# Side-chain edits to a minibinder against a protein-tyrosine-phosphatase

The target was a protein-tyrosine-phosphatase from Chlamydomonadales: MTVQYLEPSQLAAALRHPKTRDRVVVVDVRDEDFIGGHVKGAVNSPSEFWGNEPHVDSLINEHIAGKAEMVVVHCMFSQQRGPRCAMALARRLEAMEQPLSPIPQVFVLRGGFTSFVRTYKHEDDLVEGFDSKYH

The starting design was a 91-residue minibinder: NGLVIPLTLDQLEEVFKLIDELEKAKGKKEIVRIVEKILKVIEGAENPEKAFQFVMGAFRERAEHNGELAEIFHEAAEILKELFDAFRKRQ

Folding the sequences together gives this model.
């Protein structure tokens, strides 16, 4: 399994399309920098907890299994935390004793939240809780 | 092609393991040793230039997100750039 980039416009389209929006899970791995808005419907799972395999398994069981065909992982810039967590998720999905069927494709949102919010900050179907004070 | 992260899962795991080791590095000699290992992963990547840019981005994010680590990761980035520039000249 490879981890791919997903462009902000591709995520926006996936979240809006009736055939895909219920099969896309966004995982936001930000910590204190989560304040000031997030992708609507995103699961906030701070990257600091991802060294704990039960934490990743709980995320999979609660939000991904039986739902997701796409999992989009991101942080603020998607330069380290996002790619690291995406790698850990991809590794875990491959290593599970009872693999998901089908195994969802794992993406990193290119440019992170800062790139996404630059374009979509006023689009309430895509961004929740935008506050320009933090941007 | 910019659609794929420019490292395999095995290469990513090794890079992030080495980045964790950098956090604990004591002194420039240890930083150089770890960065040399990271360069080896980059040299073995399908596209070393894109792998280098990815790793430099990871160093920057680690430095910017945690100010206590900024000095280590800024120095690591400087060393990696010097080593990768030398690699480019040998190509």
């Amino acid at each position: 399994m490879t981890v791919q980039y997903l462009e902000p416009s591709q995520l926006a389209a996936a979240l809006r399309h009736p055939k895909t929006r219920d099969r896309v899970v966004v995982v936001d791995v930000r910590d204190e920098d989560f304040i000031g808005g997030h992708v609507k419907g995103a699961v906030n799972s701070p990257s600091e907890f991802w060294g704990n395999e039960p934490h990743v398994d709980s995320l999979i069981n609660e939000h991904i299994a039986g739902k997701a065909e796409m999992v989009v992982v991101h942080c603020m810039f998607s330069q380290q935390r996002g790619p690291r967590c995406a790698m850990a998720l991809a590794r875990r999905l491959e290593a599970m004793e009872q693999p998901l069927s089908p195994i969802p494709q794992v993406f990193v949102l290119r440019g992170g939240f800062t790139s996404f919010v630059r374009t979509y900050k006023h689009e309430d179907d895509l961004v929740e809780g935008f506050d320009s004070k933090y941007h | 092609n910019g659609l794929v992260i420019p490292l395999t899962l095995d290469q990513l795991e090794e890079v992030f393991k080495l980045i964790d080791e950098l956090e604990k590095a004591k002194g420039k000699k240890e930083i150089v040793r770890i960065v040399e290992k990271i360069l080896k992963v980059i040299e073995g990547a399908e596209n070393p230039e894109k792998a280098f840019q990815f790793v430099m981005g990871a160093f920057r994010e680690r430095a910017e997100h945690n100010g206590e680590l900024a000095e280590i990761f800024h120095e690591a980035a400087e060393i990696l750039k010097e080593l990768f520039d030398a690699f480019r000249k040998r190509q």

The site had two parts. At one end, the binder's N-terminal loop paired backbone to backbone with target V3 and Y5, close to target V108 and R110. At the other, binder helices 1 and 3 covered the target's Q79 to R91 stretch, which offered nonpolar P83, M87 and A90 among glutamines and the positively charged R81, R84 and R91. Every structure and binding effect described here was computed rather than measured.

## Design 1: F16T

Swapped into the starting design, the F16T edit was predicted to impair binding severely. Binder F16, on helix 1, had rested against target Q80, P83 and R84. With threonine there, the binder could not be placed reliably, so no new contacts could be read. A small, polar side chain probably could not cover the surface that the ring had occupied.

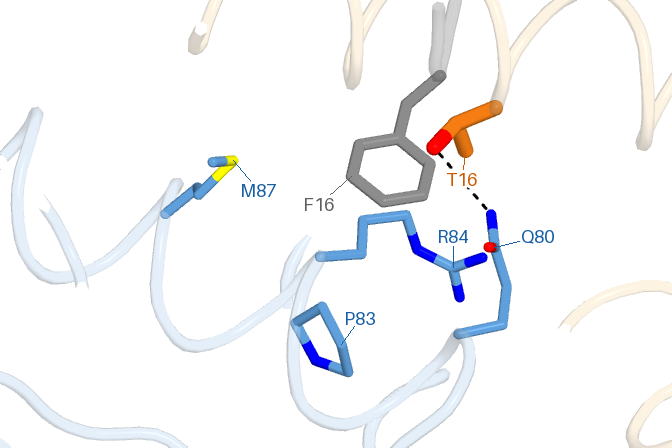
F16T, with the old side chain in gray, the new one in orange and target Q80, P83, R84 and M87 in blue. Throughout, dashed lines are the polar contacts of just the one model drawn; some don't hold up in repeat predictions, and the text doesn't count them.

## Design 2: D10S

The model suggested that D10S left affinity far lower than before. Binder D10, also on helix 1, had formed a salt bridge with target R91, and the serine variant gave no trustworthy bound arrangement. Losing the negative charge opposite that arginine was a plausible cause. The starting design remained the running best.

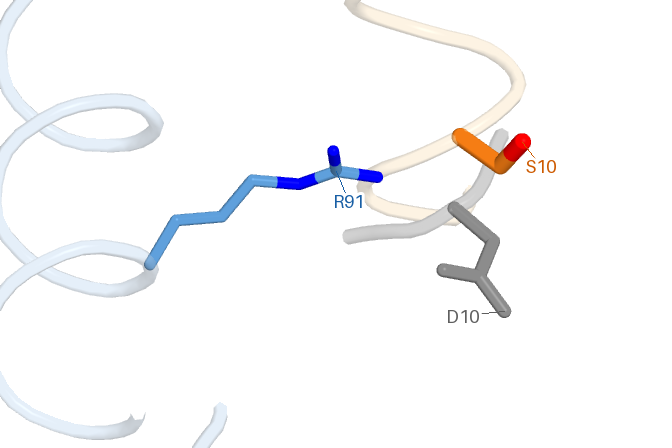
The D10S edit beside target R91.

## Design 3: I5L

Predicted binding with I5L improved greatly, and this design became the running best. In the binder's N-terminal loop, leucine kept isoleucine's backbone hydrogen bond to target V3 and its packing against target V3, Y5 and V108, and also reached target Q4. Farther away, binder A58 and R62 gained hydrogen bonds to target Q80, with R62 also lying against it. Leucine branches one carbon farther from the backbone, which may have fitted this nonpolar patch better.

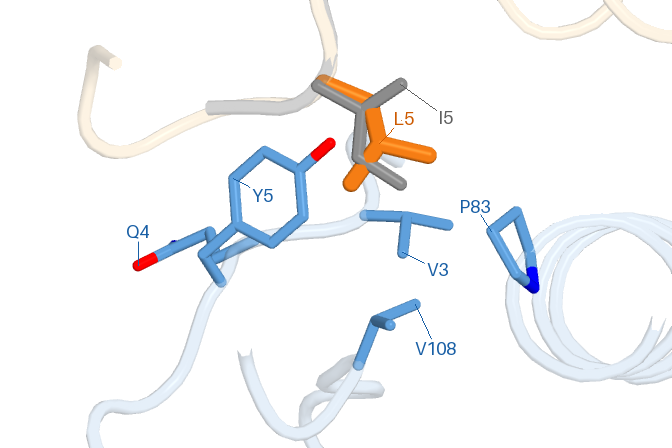
The I5L edit among target V3, Q4, Y5, P83 and V108.

## Design 4: L3E

Introduced into the running best, L3E boosted computed binding and was carried forward with I5L. Binder L3 had held target Y5 only through a backbone hydrogen bond. Glutamate preserved that bond, settled against the tyrosine and formed a salt bridge with target R110. Giving this loop side chain a charged partner likely explained the gain, which came even though the contacts that binder A58 and R62 had just acquired with target Q80 disappeared.

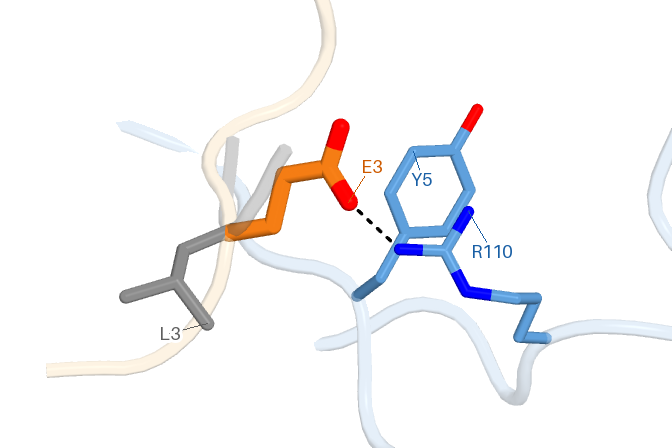
The L3E edit next to target Y5 and R110.

## Design 5: F16W

According to the model, F16W left affinity lower than before. Tryptophan met target Q80, P83 and R84 as phenylalanine had, and extended to target M87, while binder V4 lost touch with target T2. The larger ring may have shifted the binder's seating enough to cancel any benefit from the extra surface it covered.

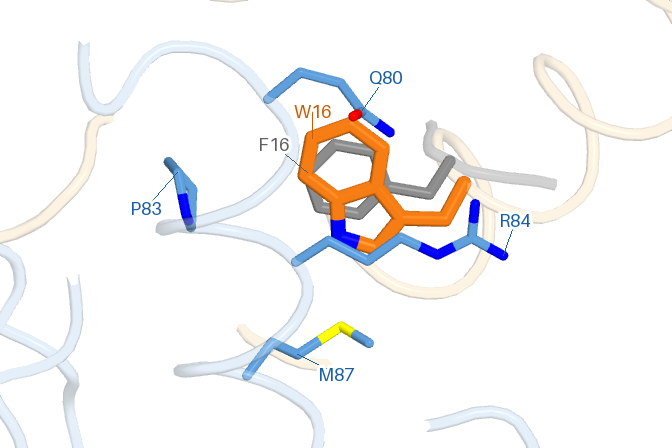
The F16W edit against target Q80, P83, R84 and M87.

## Design 6: L5F

Modelled binding with L5F worsened. Phenylalanine retained all of leucine's partners and added target P83, and the backbone of binder A58 regained its hydrogen bond to target Q80. However, binder E3 no longer lay against target Y5. A rigid aromatic ring may have been too bulky here for the neighbouring loop residues to sit well.

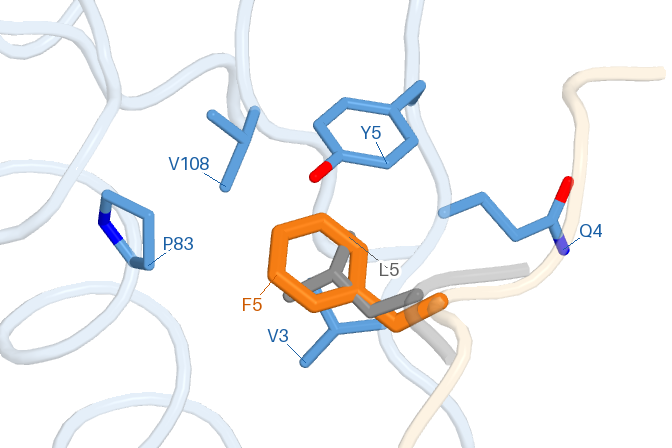
The L5F edit among target V3, Q4, Y5, P83 and V108.

## Design 7: H65Y

Placed in the running best, H65Y did not appreciably alter predicted binding. Binder H65, on helix 3, had only grazed target D31, E32 and R81 in that design, and tyrosine found no lasting partner. Binder R62 picked up a hydrogen bond to target Q80. With the histidine so loosely engaged, there was probably little to lose. The edit was not kept.

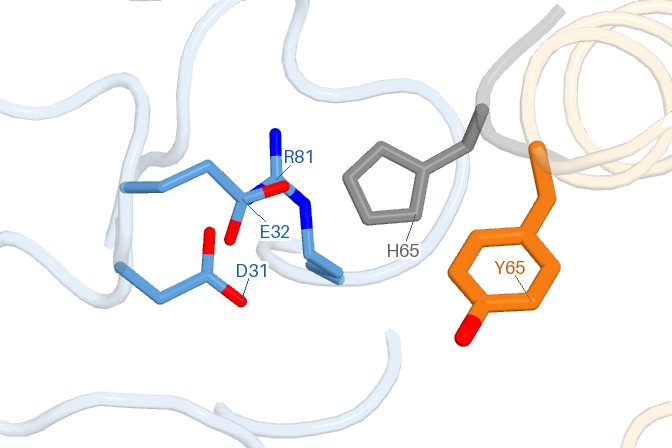
The H65Y edit near target D31, E32 and R81.

## Design 8: L5A

The model put affinity with L5A far below that of the running best. Alanine still touched target V3 and kept the backbone bond to it, but fell short of target Q4, Y5 and V108. Packing between binder E3 and target Y5, and between binder L9 and target R91, also lapsed. Renewed contacts from binder A58 and R62 to target Q80 did not compensate. Backbone pairing apparently needed the support of a substantial nonpolar side chain.

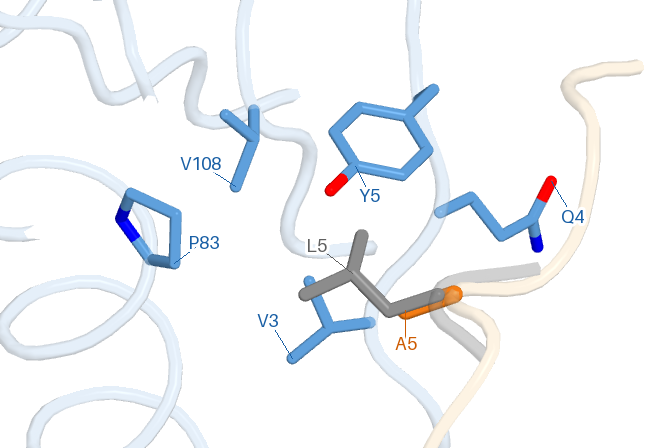
The L5A edit with target V3, Q4, Y5, P83 and V108.

## Design 9: A58L

Computed binding with A58L worsened sharply. Binder A58, on helix 3, had sat against target Q80. Leucine did so too and added a backbone hydrogen bond to it, while binder R62 also came to rest on that glutamine. These contacts did not explain the loss, although there may have been too little room for a larger side chain.

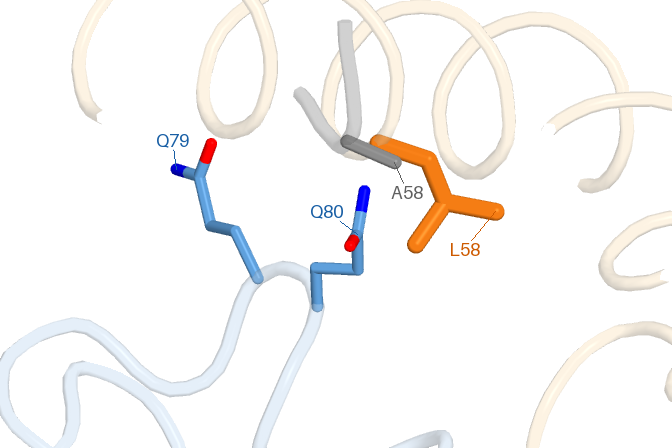
The A58L edit beside target Q79 and Q80.

## Design 10: R62I

Swapped into the running best, R62I boosted predicted binding and joined I5L and L3E in the designs that followed. Binder R62, on helix 3, had held a positive charge close to target R84. Isoleucine removed that charge and nestled against target Q80. Binder H65 gained a hydrogen bond to target R81, while binder L9 stopped packing against target R91. Relief of repulsion between the arginines, together with the new packing, was the likely benefit.

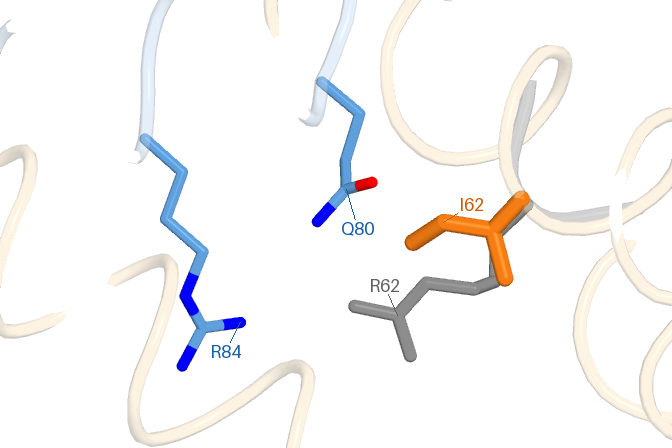
The R62I edit near target Q80 and R84.

## Design 11: N1M

The model suggested that N1M left affinity about where it was. At the binder's very tip, asparagine and methionine alike only brushed target Q4 and Q10. Binder E3 lost its packing against target Y5 at no evident cost. This position seemed too peripheral for its chemistry to matter much, and asparagine stayed.

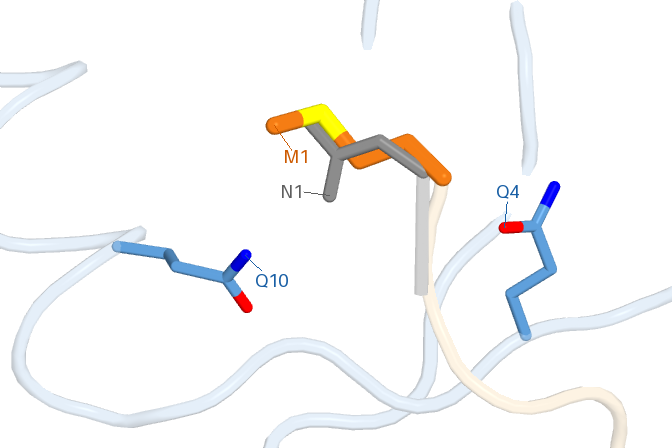
The N1M edit near target Q4 and Q10.

## Design 12: E61L

Predicted binding with E61L fell steeply. Binder E61, on helix 3, had lain along target Q79 and Q80, hydrogen-bonded to their backbone and formed a salt bridge with target R81. Leucine offered only packing against target F77 and Q79. Binder H65 also lost its hold on target D31 and R81. The carboxylate appeared to anchor this part of the helix through polar interactions that a hydrocarbon cannot make.

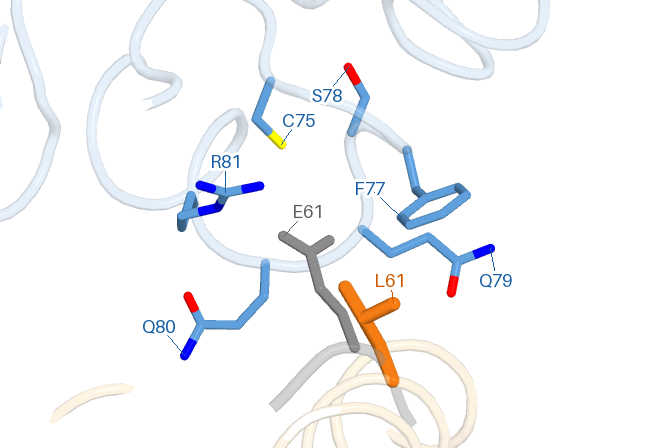
The E61L edit at target C75, F77, S78, Q79, Q80 and R81.

## Design 13: D20E

In the running best, D20E made no real difference to computed binding and was not retained. Binder D20, on helix 1, had formed a salt bridge with target R84, whereas the longer glutamate made no persistent contact. Either that bridge contributed little, or a negative charge in the vicinity was enough.

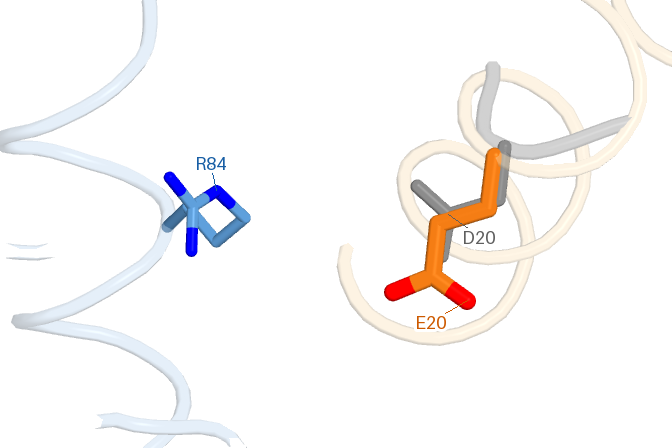
The D20E edit beside target R84.

## Design 14: E3L

The model indicated that E3L, a return to the starting residue, left affinity lower than before. Leucine kept the backbone bond to target Y5 but gave up the packing against it and the salt bridge with target R110. The backbone of binder G2 bonded to that arginine instead, apparently a poorer substitute. This agreed with design 4, now with R62I present.

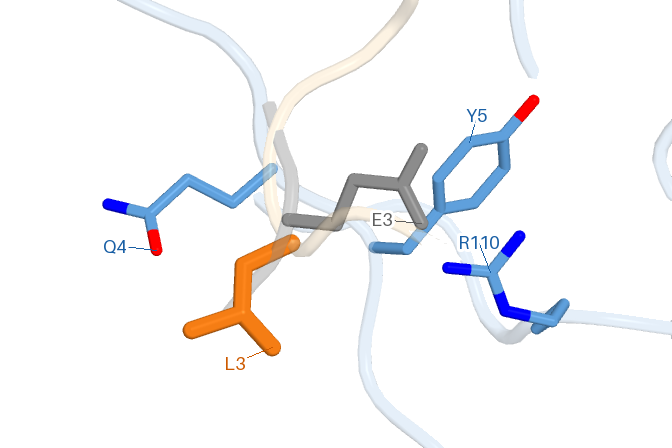
The E3L edit next to target Q4, Y5 and R110.

## Design 15: V4P

Modelled binding with V4P held, and the running best was unchanged. Binder V4 had leaned on target T2, while proline only skimmed target T2 through Y5. Proline restricts the backbone and lacks an amide hydrogen, but it may have been tolerated because the pairing with the target ran through the flanking binder residues, E3 and L5.

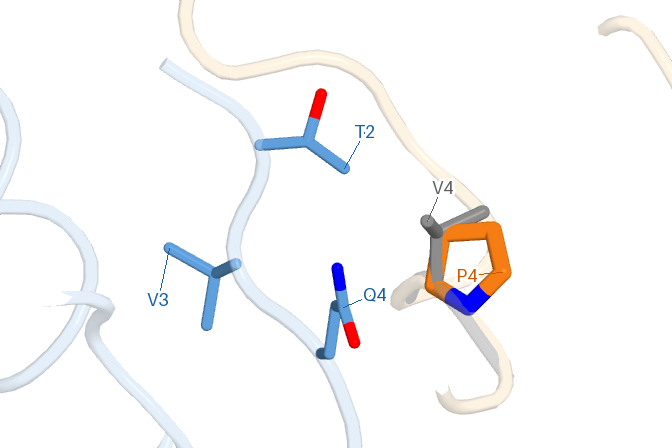
The V4P edit alongside target T2, V3 and Q4.

## Design 16: L9G

Substituted into the running best, L9G was predicted to impair binding. Binder L9, on helix 1, had covered target M87 and A90, whereas glycine made only a backbone hydrogen bond to target R91. Binder L5 traded target Q4 for target P83, with which binder F16 lost contact. Removing the side chain probably left nonpolar surface uncovered, and glycine may also have loosened the helix.

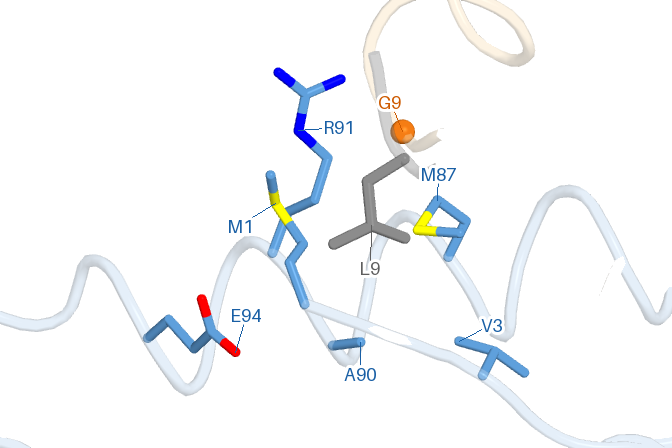
The L9G edit with target M1, V3, M87, A90, R91 and E94.

## Design 17: F16Q

The model suggested that F16Q left affinity much lower than before. In the running best, binder F16 lay against target P83 and R84. Glutamine stayed on the arginine and hydrogen-bonded to target Q80 but lost the proline, and the salt bridge from binder D20 to target R84 broke. Taken with threonine and tryptophan, this pointed to a preference for a nonpolar ring of moderate size.

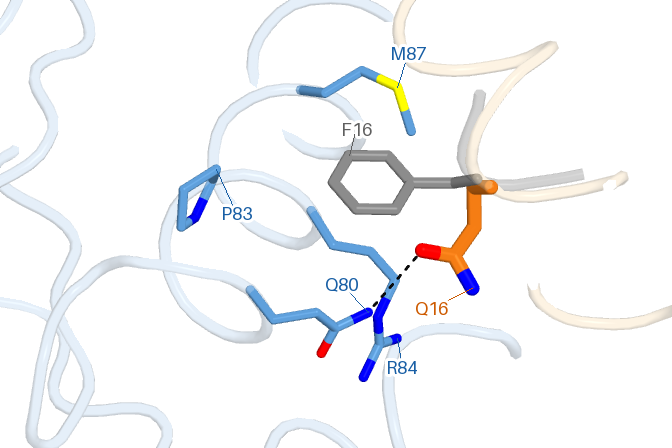
The F16Q edit against target Q80, P83, R84 and M87.

## Design 18: E61F

Computed binding with E61F worsened greatly. Phenylalanine spread over target F77, Q79 and Q80, but lacked glutamate's hydrogen bonds to the target backbone and its salt bridge with target R81. Binder H65 again came away from target D31 and R81. As with leucine, nonpolar packing seemed unable to replace a well-placed negative charge.

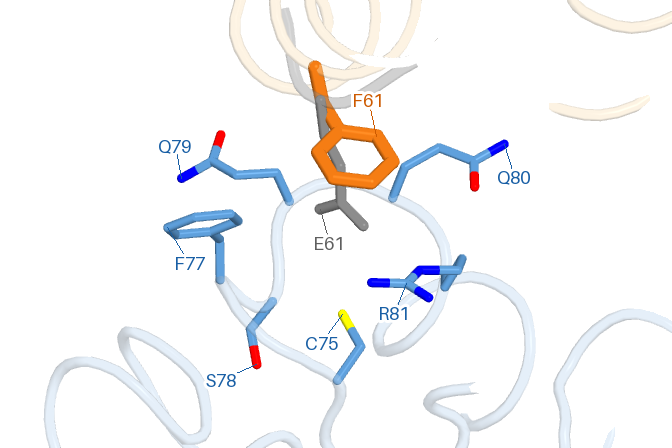
The E61F edit at target C75, F77, S78, Q79, Q80 and R81.

## Design 19: L12M

Swapped into the running best, L12M left predicted binding essentially unaltered and was not carried forward. Both side chains reached from helix 1 to target M87. Binder L9 regained packing against target R91, while binder F16 slipped off target P83. Methionine, nonpolar and similar in size, appeared to do much the same job as leucine.

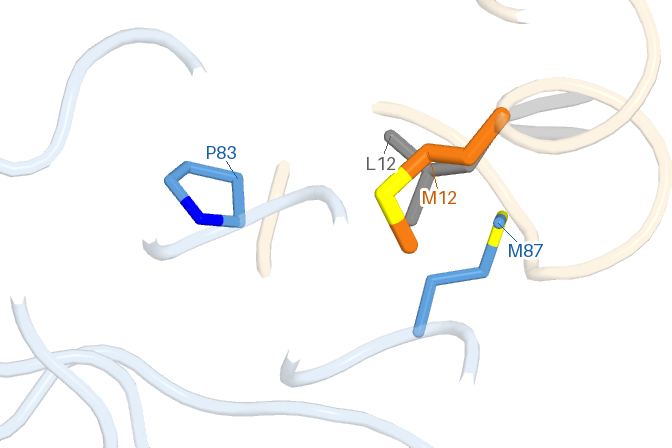
The L12M edit near target P83 and M87.

## The best design overall

Design 10, which carried L3E, I5L and R62I, ranked highest and was predicted to bind far better than the start, with a confidently modelled interface.

Its sequence was: NGEVLPLTLDQLEEVFKLIDELEKAKGKKEIVRIVEKILKVIEGAENPEKAFQFVMGAFREIAEHNGELAEIFHEAAEILKELFDAFRKRQ

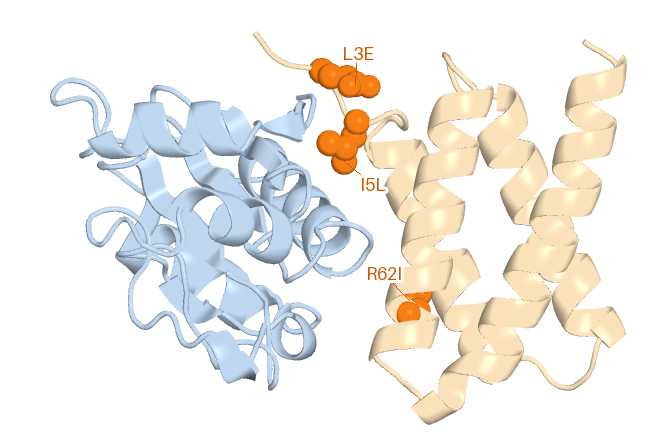
The whole final complex, with the target in pale blue, the binder in pale orange and the side chains changed by L3E, I5L and R62I as orange spheres.

## What this target wants from a binder

The predictions favored a binder loop paired with the backbone of target V3 and Y5, with glutamate at binder position 3 to meet target R110 and leucine at position 5 to fill the patch by target V108. On helix 1, they favored leucine at 9 and either leucine or methionine at 12 over target M87, aspartate at 10 opposite target R91, and phenylalanine at 16 against target P83 and R84. On helix 3, they favored glutamate at 61 for the target's Q79 to R81 segment, with a small alanine at 58 and an uncharged isoleucine at 62 against target Q80. Binder positions 1, 4, 20 and 65 each tolerated the one substitution tried.

The predictions disfavored removing the acids at binder positions 3, 10 and 61, placing a positive charge at 62 near target R84, trimming the side chains at 5 and 9, and making 16 polar. They also went against extra bulk at 5, 16 and 58, even when it brought additional contacts.